# Nanobody substitutions against a DUF7716 domain-containing protein

The target is a DUF7716 domain-containing protein from Pseudomonadota.

Target sequence: MQIVKKEKIKLSDFIVFVKNNIKIVKEDFCLYCENSDEPLSQDTWCYVDEYPTGDDNGNDVFSDFVVNNDLELLYYGEQFTDVINNVLMQEDEPDIYIIIEALNYYMENDDFLDFDK

Starting nanobody, numbered sequentially rather than by an antibody scheme: DVQLVESGGGLVQAGGSLRLSCAASGFKFKMYAMYWGRQAPGKGREWVSGISRKGKKTAYASSVKGRFTISRDNAKNTLYLQMNNLKPEDTALYYCAKDLRVLRPLPDGLDGLYWGQGTQVTVSS

Modelled complex:
């Protein structure tokens, strides 16, 4: 399943979409936002676009969509799906709030939220 | 263009303190993990400290842990290294570095970094 790129979408809607299709979604997208200083919430607007490319020095080169909208990278698609899969391994029916908490935790810690710790 | 300009180096007696600054421009500073490295005379470059893009996670080389403190001010696009209890073996050219990629784990090595010009720290006995 190919994720549509160059899209503005509410985070809660995107999480539900990816979670419901977790076994078949392609991870070739990134999640972006307007201000990475703010913690994610269910009302957060985010943007879906392609992975950055590299220049000759190894620096990330972002798409025109990302640059023109002054967006900031939150997650590689693989990281986003890994967080959701990690939550699903710990709880069968996670609500949206625990998934968002796990995403925020991953952003701050480069690690997965463990519900028992 | 990415620019990293270090300052605050100088001559200090052993046991003294210095605070290094790194003024960053040409990129979204708050999006990147930042690092300090150093190069002593006749030696290769050594990783010293790193800080995550939001400043919540820090790491230190064992030789400086407890004496050096890395910090950042994302509003001022500035990275800091507070160096206390300086020793002659801390004598080196100190470099600020930016991660080339936004989303990497905080490394404890030198690979994949963009380096500044450096500021000299000399610790006399």
């Amino acid at each position: 399943m190919q994720i549509v790129k160059k899209e503005k979408i509410k985070l809660s809607d995107f999480i539900v979409f990816v979670k419901n299709n977790i076994k078949i979604v392609k991870e070739d997208f990134c999640l972006y936002c307007e201000n990475s200083d703010e913690p994610l919430s269910q009302d957060t607007w985010c943007y879906v676009d392609e992975y950055p490319t590299g220049d000759d020095n190894g620096n990330d080169v972002f798409s025109d969509f990302v640059v023109n909208n002054d967006l900031e990278l939150l997650y590689y698609g693989e990281q986003f799906t890994d967080v959701i899969n990690n939550v699903l391994m710990q709880e069968d029916e996670p609500d949206i709030y625990i998934i968002i908490e796990a995403l925020n935790y991953y952003m701050e810690n480069d690690d997965f939220l463990d519900f028992d710790k | 263009d990415v620019q990293l300009v270090e300052s605050g180096g100088g001559l200090v007696q052993a046991g003294g303190s210095l605070r290094l600054s790194c003024a960053a421009s040409g990129f979204k500073f708050k999006m990147y993990a930042m690092y300090w490295g150093r190069q002593a005379p006749g030696k290769g470059r050594e990783w010293v400290s790193g800080i995550s893009r939001k400043g919540k996670k820090t790491a230190y080389a064992s030789s400086v842990k407890g004496r050096f403190t890395i910090s950042r001010d994302n509003a001022k696009n500035t990275l800091y290294l507070q160096m206390n209890n300086l020793k002659p073996e801390d004598t080196a050219l100190y470099y600020c570095a930016k991660d080339l990629r936004v989303l990497r784990p905080l490394p404890d090595g030198l690979d994949g970094l963009y380096w500044g010009q450096g500021t000299q720290v000399t610790v006399s006995s």

All structures and binding effects described here are computed predictions, not experimental measurements.

## Histidine in place of Val102, methionine in place of Leu103

With histidine in place of the binder's Val102 and methionine in place of Leu103, predicted binding is reduced. In the starting design, our template, these CDR3 residues both touch target Leu73. Val102 also makes a backbone hydrogen bond to target Asp60, while Leu103 lies against target Leu74, Tyr75, Tyr76 and Gln79. The variant has no reliable pose, so a poorer hydrophobic fit is only an inference.

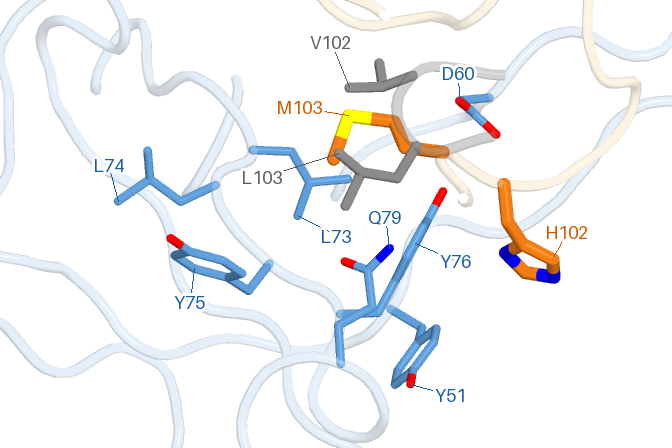
Histidine for Val102 and methionine for Leu103 near target Asp60, Leu73 and Tyr76, with old side chains gray, new ones orange and target residues blue. Each close-up shows one of several predicted models, with close polar atoms joined by dashes; a bond that most other predictions lack is treated as absent in the text.

## Histidine in place of Lys28

Histidine in place of Lys28 is predicted to impair binding severely. This CDR1 lysine forms salt bridges with target Asp70 and Glu72 and hydrogen-bonds to the Asp70 backbone. The variant cannot be placed with confidence, but a shorter, mostly neutral histidine would probably serve these carboxylates poorly.

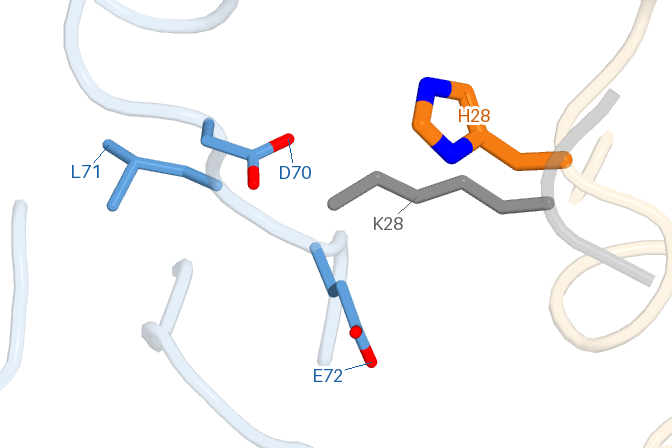
Histidine for Lys28 beside target Asp70, Leu71 and Glu72.

## Histidine in place of Lys28, leucine in place of Met31

Combining histidine in place of Lys28 with leucine in place of Met31 greatly reduces predicted binding. The template's Met31, also in CDR1, rests on target Glu72 and Leu73. No dependable pose emerges. Since the histidine alone causes a large loss, we learn only that leucine does not rescue it.

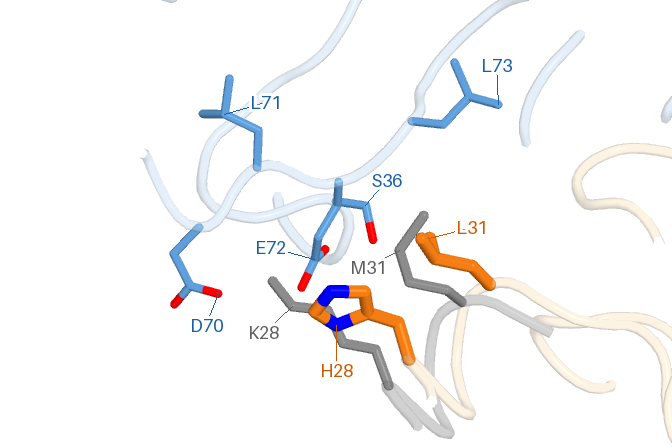
Histidine for Lys28 and leucine for Met31 near target Asp70, Glu72 and Leu73.

## Asparagine in place of both Lys30 and Leu100

Predicted binding is sharply reduced with asparagine in place of both Lys30 and Leu100. In CDR1, Lys30 pairs with target Asp37 and Glu72 and hydrogen-bonds to Asn35; in CDR3, Leu100 covers target Gly58. Losing either the charge or the nonpolar surface could matter, and the variant's uncertain placement leaves the question open.

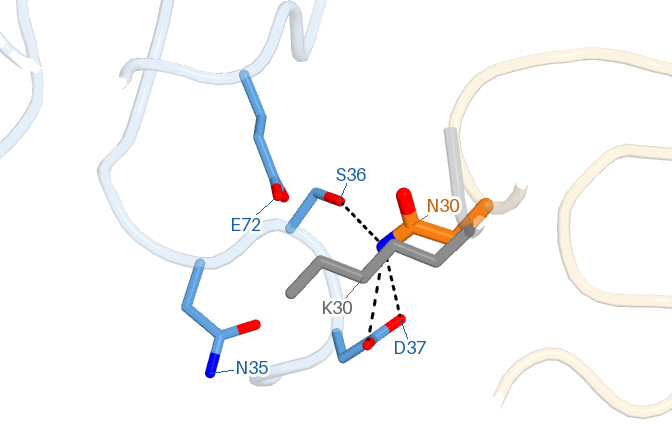
Asparagine for Lys30 among target Asn35, Asp37 and Glu72.

## Methionine in place of Arg53, valine in place of Lys54

Methionine in place of Arg53, together with valine in place of Lys54, is predicted to impair binding. The original CDR2 residues hydrogen-bond to the target backbone at Leu73 and Ser36 respectively, and Lys54 forms a salt bridge with target Glu108. Nonpolar side chains are unlikely to replace those interactions, although there is no trustworthy structure to check.

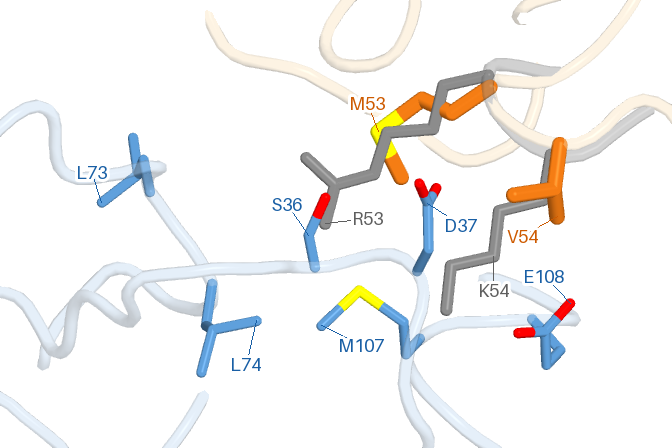
Methionine for Arg53 and valine for Lys54, overlaid on the template's pose near target Ser36, Leu73 and Glu108.

## Serine in place of Lys54

Serine in place of Lys54 reduces predicted binding and leaves the pose unresolved. Serine can hydrogen-bond, but it is probably too short to reach the backbone of target Ser36, and it offers no positive charge near target Glu108.

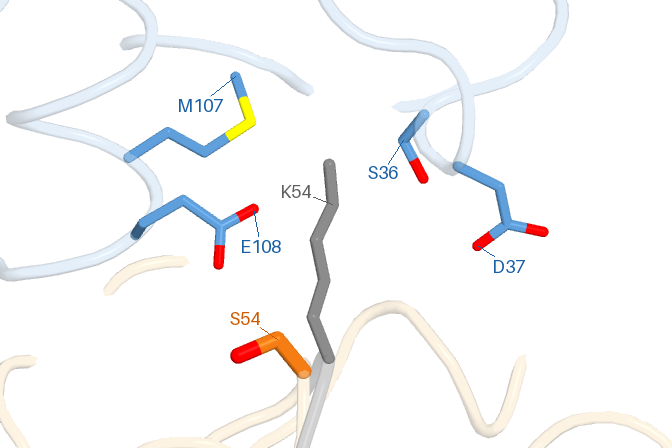
Serine for Lys54 near target Ser36 and Glu108.

## Isoleucine in place of Val102

With isoleucine in place of Val102, predicted binding is reduced. The valine's bond to target Asp60 uses the binder's backbone, which isoleucine shares. One extra carbon may crowd the space beside target Leu73, though the modelled complex is too uncertain to show a clash.

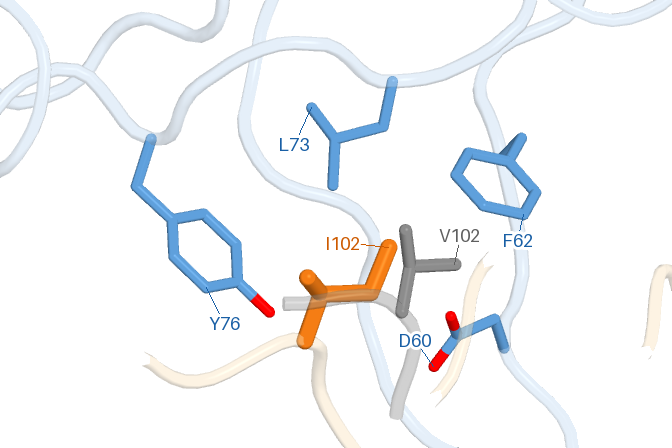
Isoleucine for Val102 beside target Asp60, Phe62, Leu73 and Tyr76.

## Serine in place of Leu100, asparagine in place of Val102

Serine in place of Leu100 and asparagine in place of Val102 are together predicted to impair binding greatly. The template presents nonpolar surfaces to target Gly58 and Leu73 here, and burying polar groups instead may carry a desolvation cost. No clear pose results, and neither substitution can be blamed separately.

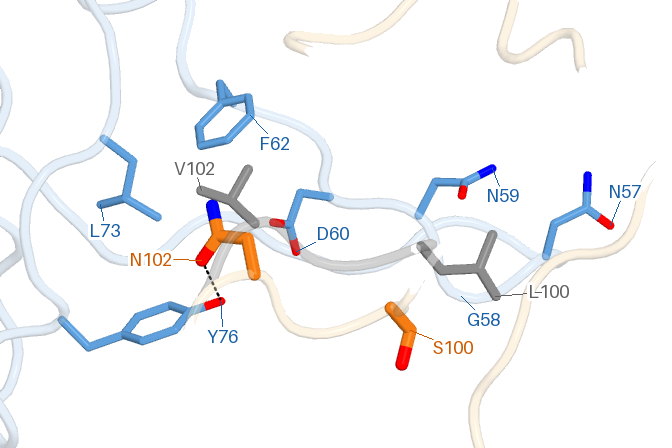
Serine for Leu100 and asparagine for Val102 near target Gly58, Asp60 and Leu73.

## Leucine in place of Arg53

Leucine in place of Arg53 strongly reduces predicted binding. Its side chain cannot donate arginine's hydrogen bond to the backbone of target Leu73, and the binder loses a positive charge facing an acidic target. The earlier methionine and valine pair removes these features too, with a smaller loss, so shape may also matter. Neither variant is placed reliably.

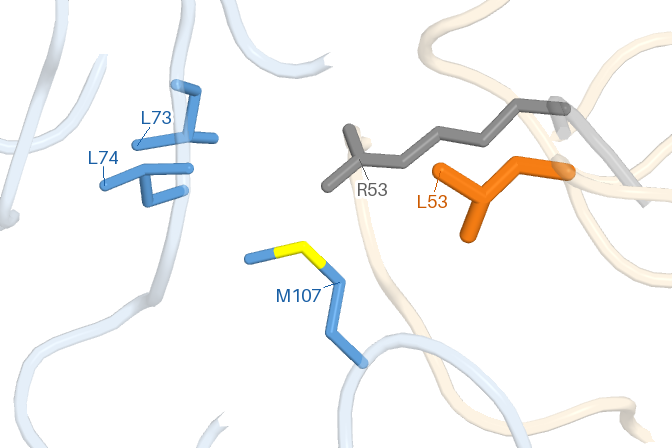
Leucine for Arg53 near target Leu73, Leu74 and Met107.

## Tryptophan in place of Met31, glutamine in place of Lys54

With tryptophan in place of Met31 and glutamine in place of Lys54, predicted binding is much reduced. A rigid indole may not fit where methionine meets target Glu72 and Leu73, while glutamine removes the charge near target Glu108. Without a credible pose, both explanations remain tentative.

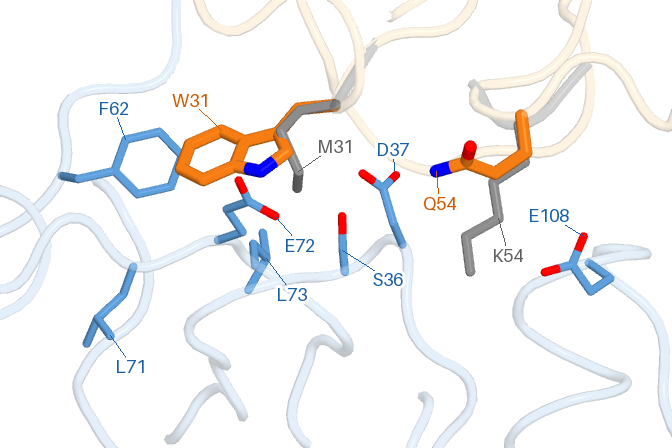
Tryptophan for Met31 and glutamine for Lys54, overlaid on the template's pose near target Glu72, Leu73 and Glu108.

## Asparagine in place of Ser52

Asparagine in place of Ser52 is predicted to improve binding. This CDR2 serine has no lasting contact with the target, whereas asparagine hydrogen-bonds to target Asp110 and the backbone of Glu108. The longer amide apparently spans a gap that the hydroxyl cannot. Binder Lys54 meanwhile trades its salt bridge with target Glu108 for packing against that residue. This variant becomes the template.

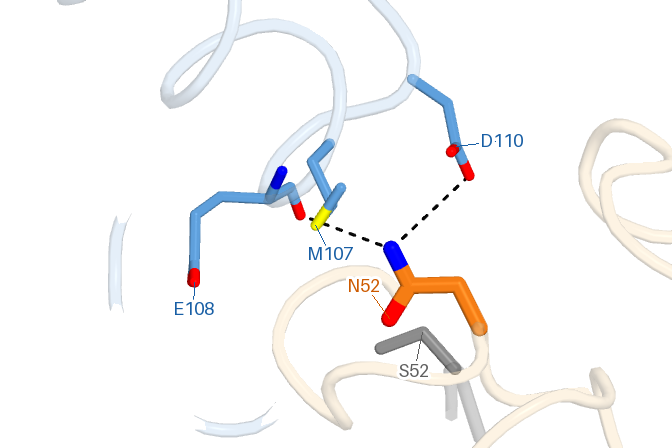
Asparagine for Ser52 beside target Met107, Glu108 and Asp110.

## Serine in place of Met31, tyrosine in place of Leu100

With serine in place of Met31 and tyrosine in place of Leu100, predicted binding is reduced. Serine gives up the packing against target Glu72 and Leu73. In the current template, Leu100 touches target Gly58 and Asn59 and shares a backbone-to-backbone hydrogen bond with Asp60; tyrosine keeps only the Gly58 contact. Binder Lys28 and Arg101 also lose salt bridges to target Glu72 and Asp60 respectively. These losses seem to outweigh gains such as a hydrogen bond from binder Tyr32 to Asp60.

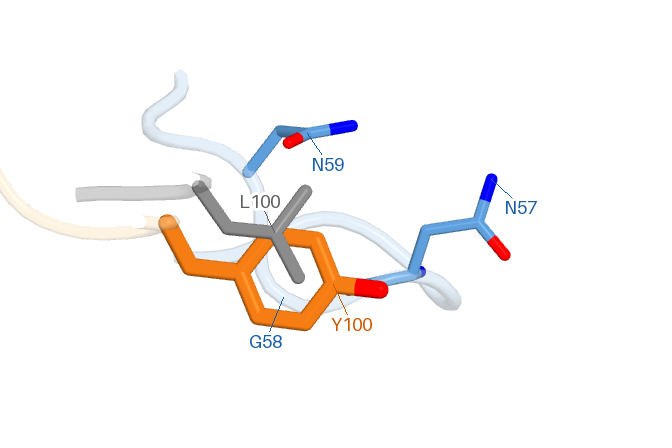
Tyrosine for Leu100 beside target Asn57, Gly58 and Asn59.

## Alanine in place of Val102, arginine in place of Pro105

Alanine in place of Val102, paired with arginine in place of Pro105, improves predicted binding. Alanine loses valine's contact with target Leu73 but keeps the template's backbone hydrogen bonds to target Asp60 and Tyr76. Arginine grazes target Tyr106 and Asp110, where proline makes no consistent contact.

Elsewhere, binder Lys28, Lys30 and Met31 gain packing against target Asp70, Glu72 and Phe62 respectively, while Arg53 lets go of target Leu73 and Met107. The smaller alanine may let the binder settle differently, or the added charge may help. Both substitutions enter the template.

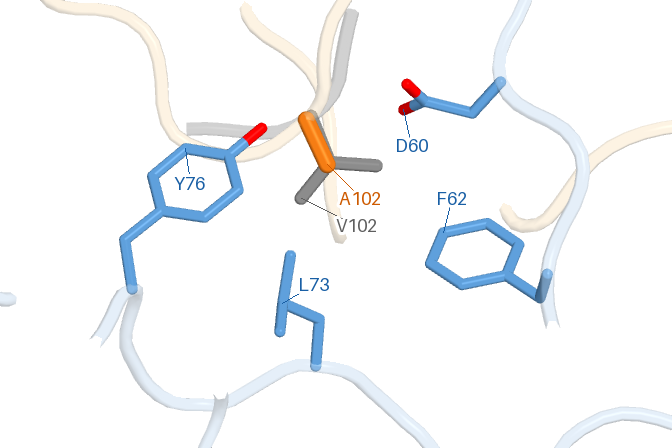
Alanine for Val102 near target Asp60, Phe62, Leu73 and Tyr76.

## Serine in place of Asn52, phenylalanine in place of Leu100

Serine in place of Asn52 with phenylalanine in place of Leu100 is predicted to impair binding severely. Serine loses the hydrogen bonds to target Glu108 and Asp110 and merely brushes the latter. Phenylalanine keeps the backbone bond to target Asp60, but its packing shifts from Gly58 and Asn59 to Asn57 and Gly58. Given asparagine's earlier benefit, the reversion probably contributes, though the ring may too.

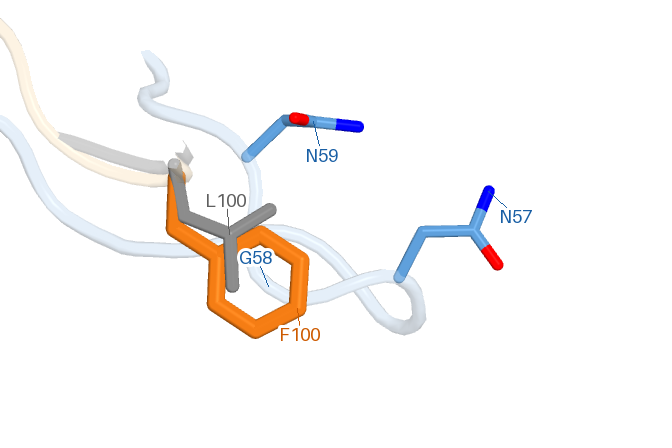
Phenylalanine for Leu100 beside target Asn57, Gly58 and Asn59.

## Leucine in place of Tyr32, methionine in place of Tyr114

With leucine in place of Tyr32 and methionine in place of Tyr114, predicted binding is greatly reduced. Tyr32 in CDR1 lies against target Asp60 and hydrogen-bonds to it, while Tyr114 in CDR3 touches target Asn57. Neither replacement holds a contact, and the recently gained CDR1 packing disappears. One or both tyrosines may therefore help seat the binder.

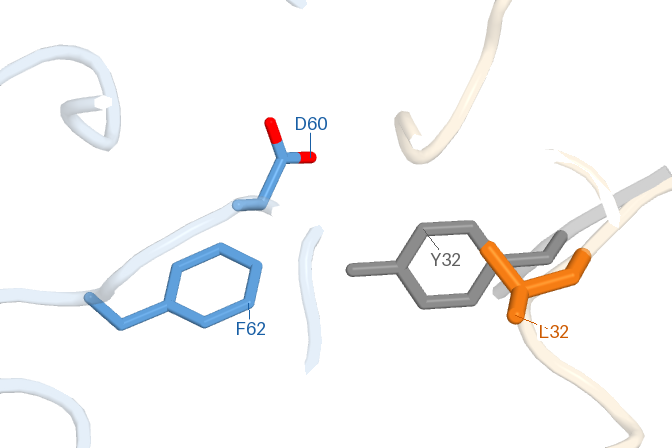
Leucine for Tyr32 near target Asp60 and Phe62.

## Histidine in place of Leu100

Histidine in place of Leu100 reduces predicted binding. It retains leucine's contacts with target Gly58, Asn59 and Asp60, and only the packing of binder Tyr32 against Asp60 is lost. The contacts explain little here; a polar ring may simply suit this site less than an aliphatic group.

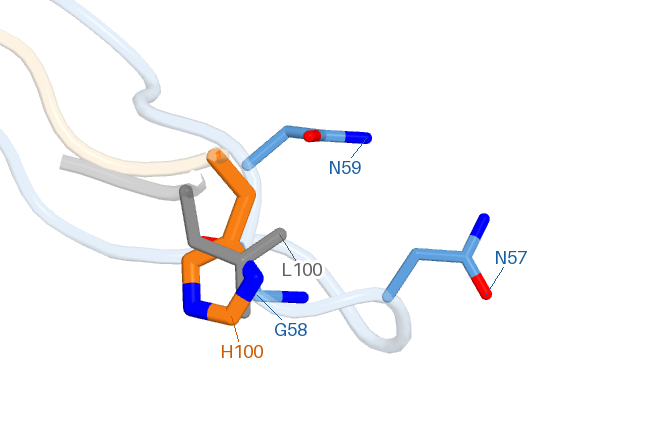
Histidine for Leu100 beside target Asn57, Gly58 and Asn59.

## Valine in place of Leu100, threonine in place of Pro107

Valine in place of Leu100 and threonine in place of Pro107 are together predicted to improve binding. Valine preserves the packing against target Gly58 and Asn59 and the backbone bond to Asp60. Binder position 107 has no stable target contact before or after.

Binder Arg105 and Tyr114 gain packing against target Asp110 and Asn59 respectively, while Arg53 loses a hydrogen bond to the backbone of target Leu74. Either the smaller side chain or the removal of proline could let CDR3 adjust. Both substitutions are kept.

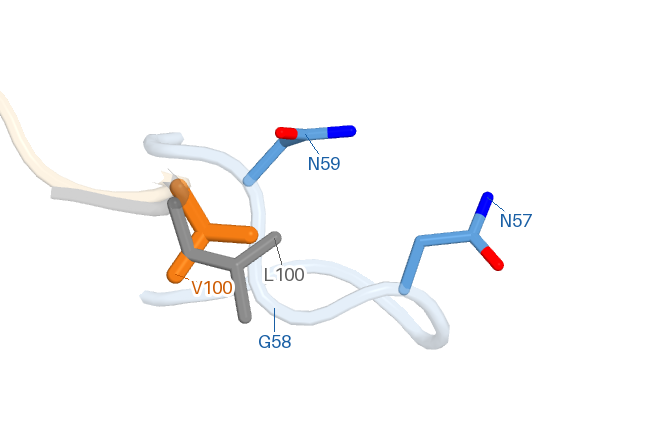
Valine for Leu100 beside target Asn57, Gly58 and Asn59.

## The final design

This last variant is the best overall, with predicted binding greatly improved over the start and a confidently modelled interface. It carries Asn52, Val100, Ala102, Arg105 and Thr107.

Final sequence: DVQLVESGGGLVQAGGSLRLSCAASGFKFKMYAMYWGRQAPGKGREWVSGINRKGKKTAYASSVKGRFTISRDNAKNTLYLQMNNLKPEDTALYYCAKDVRALRRLTDGLDGLYWGQGTQVTVSS

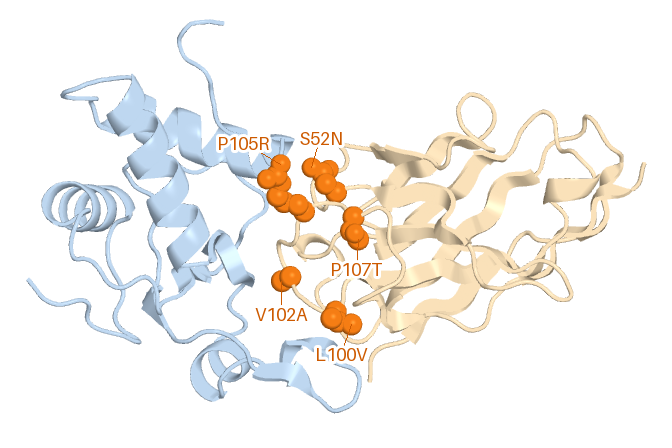
The whole final complex, with the target pale blue, the binder pale orange and side chains that differ from the start as orange spheres.

## What this target wants from a binder

In CDR1, the predictions favor long, positive side chains at 28 and 30, facing target Asp37, Asp70 and Glu72. They also support keeping a flexible, nonpolar methionine at 31, against target Phe62 and Leu73, and tyrosine at 32, bonded to target Asp60. Of these positions, only 28 is tested alone.

In CDR2, asparagine at 52, bonding to target Glu108 and Asp110, gives the only predicted gain traceable to a single substitution. Long, basic side chains are preferred at 53 and 54, even though Arg53 has no persistent contact in the final model.

In CDR3, the models favor compact aliphatic residues at 100 and 102, where the binder's backbone bonds to target Asp60 and, from 102, to Tyr76. Leu103 covers the target from Leu73 to Tyr76, Arg105 reaches target Asp110, and Tyr114 rests on target Asn57 and Asn59. The retained CDR3 substitutions arrive in pairs, so their individual worth is unknown.

The predictions argue against neutralizing the basic residues tested in CDR1 and CDR2, putting rings or polar groups at 100, exceeding valine's size at 102, or replacing Tyr32 and Tyr114 together.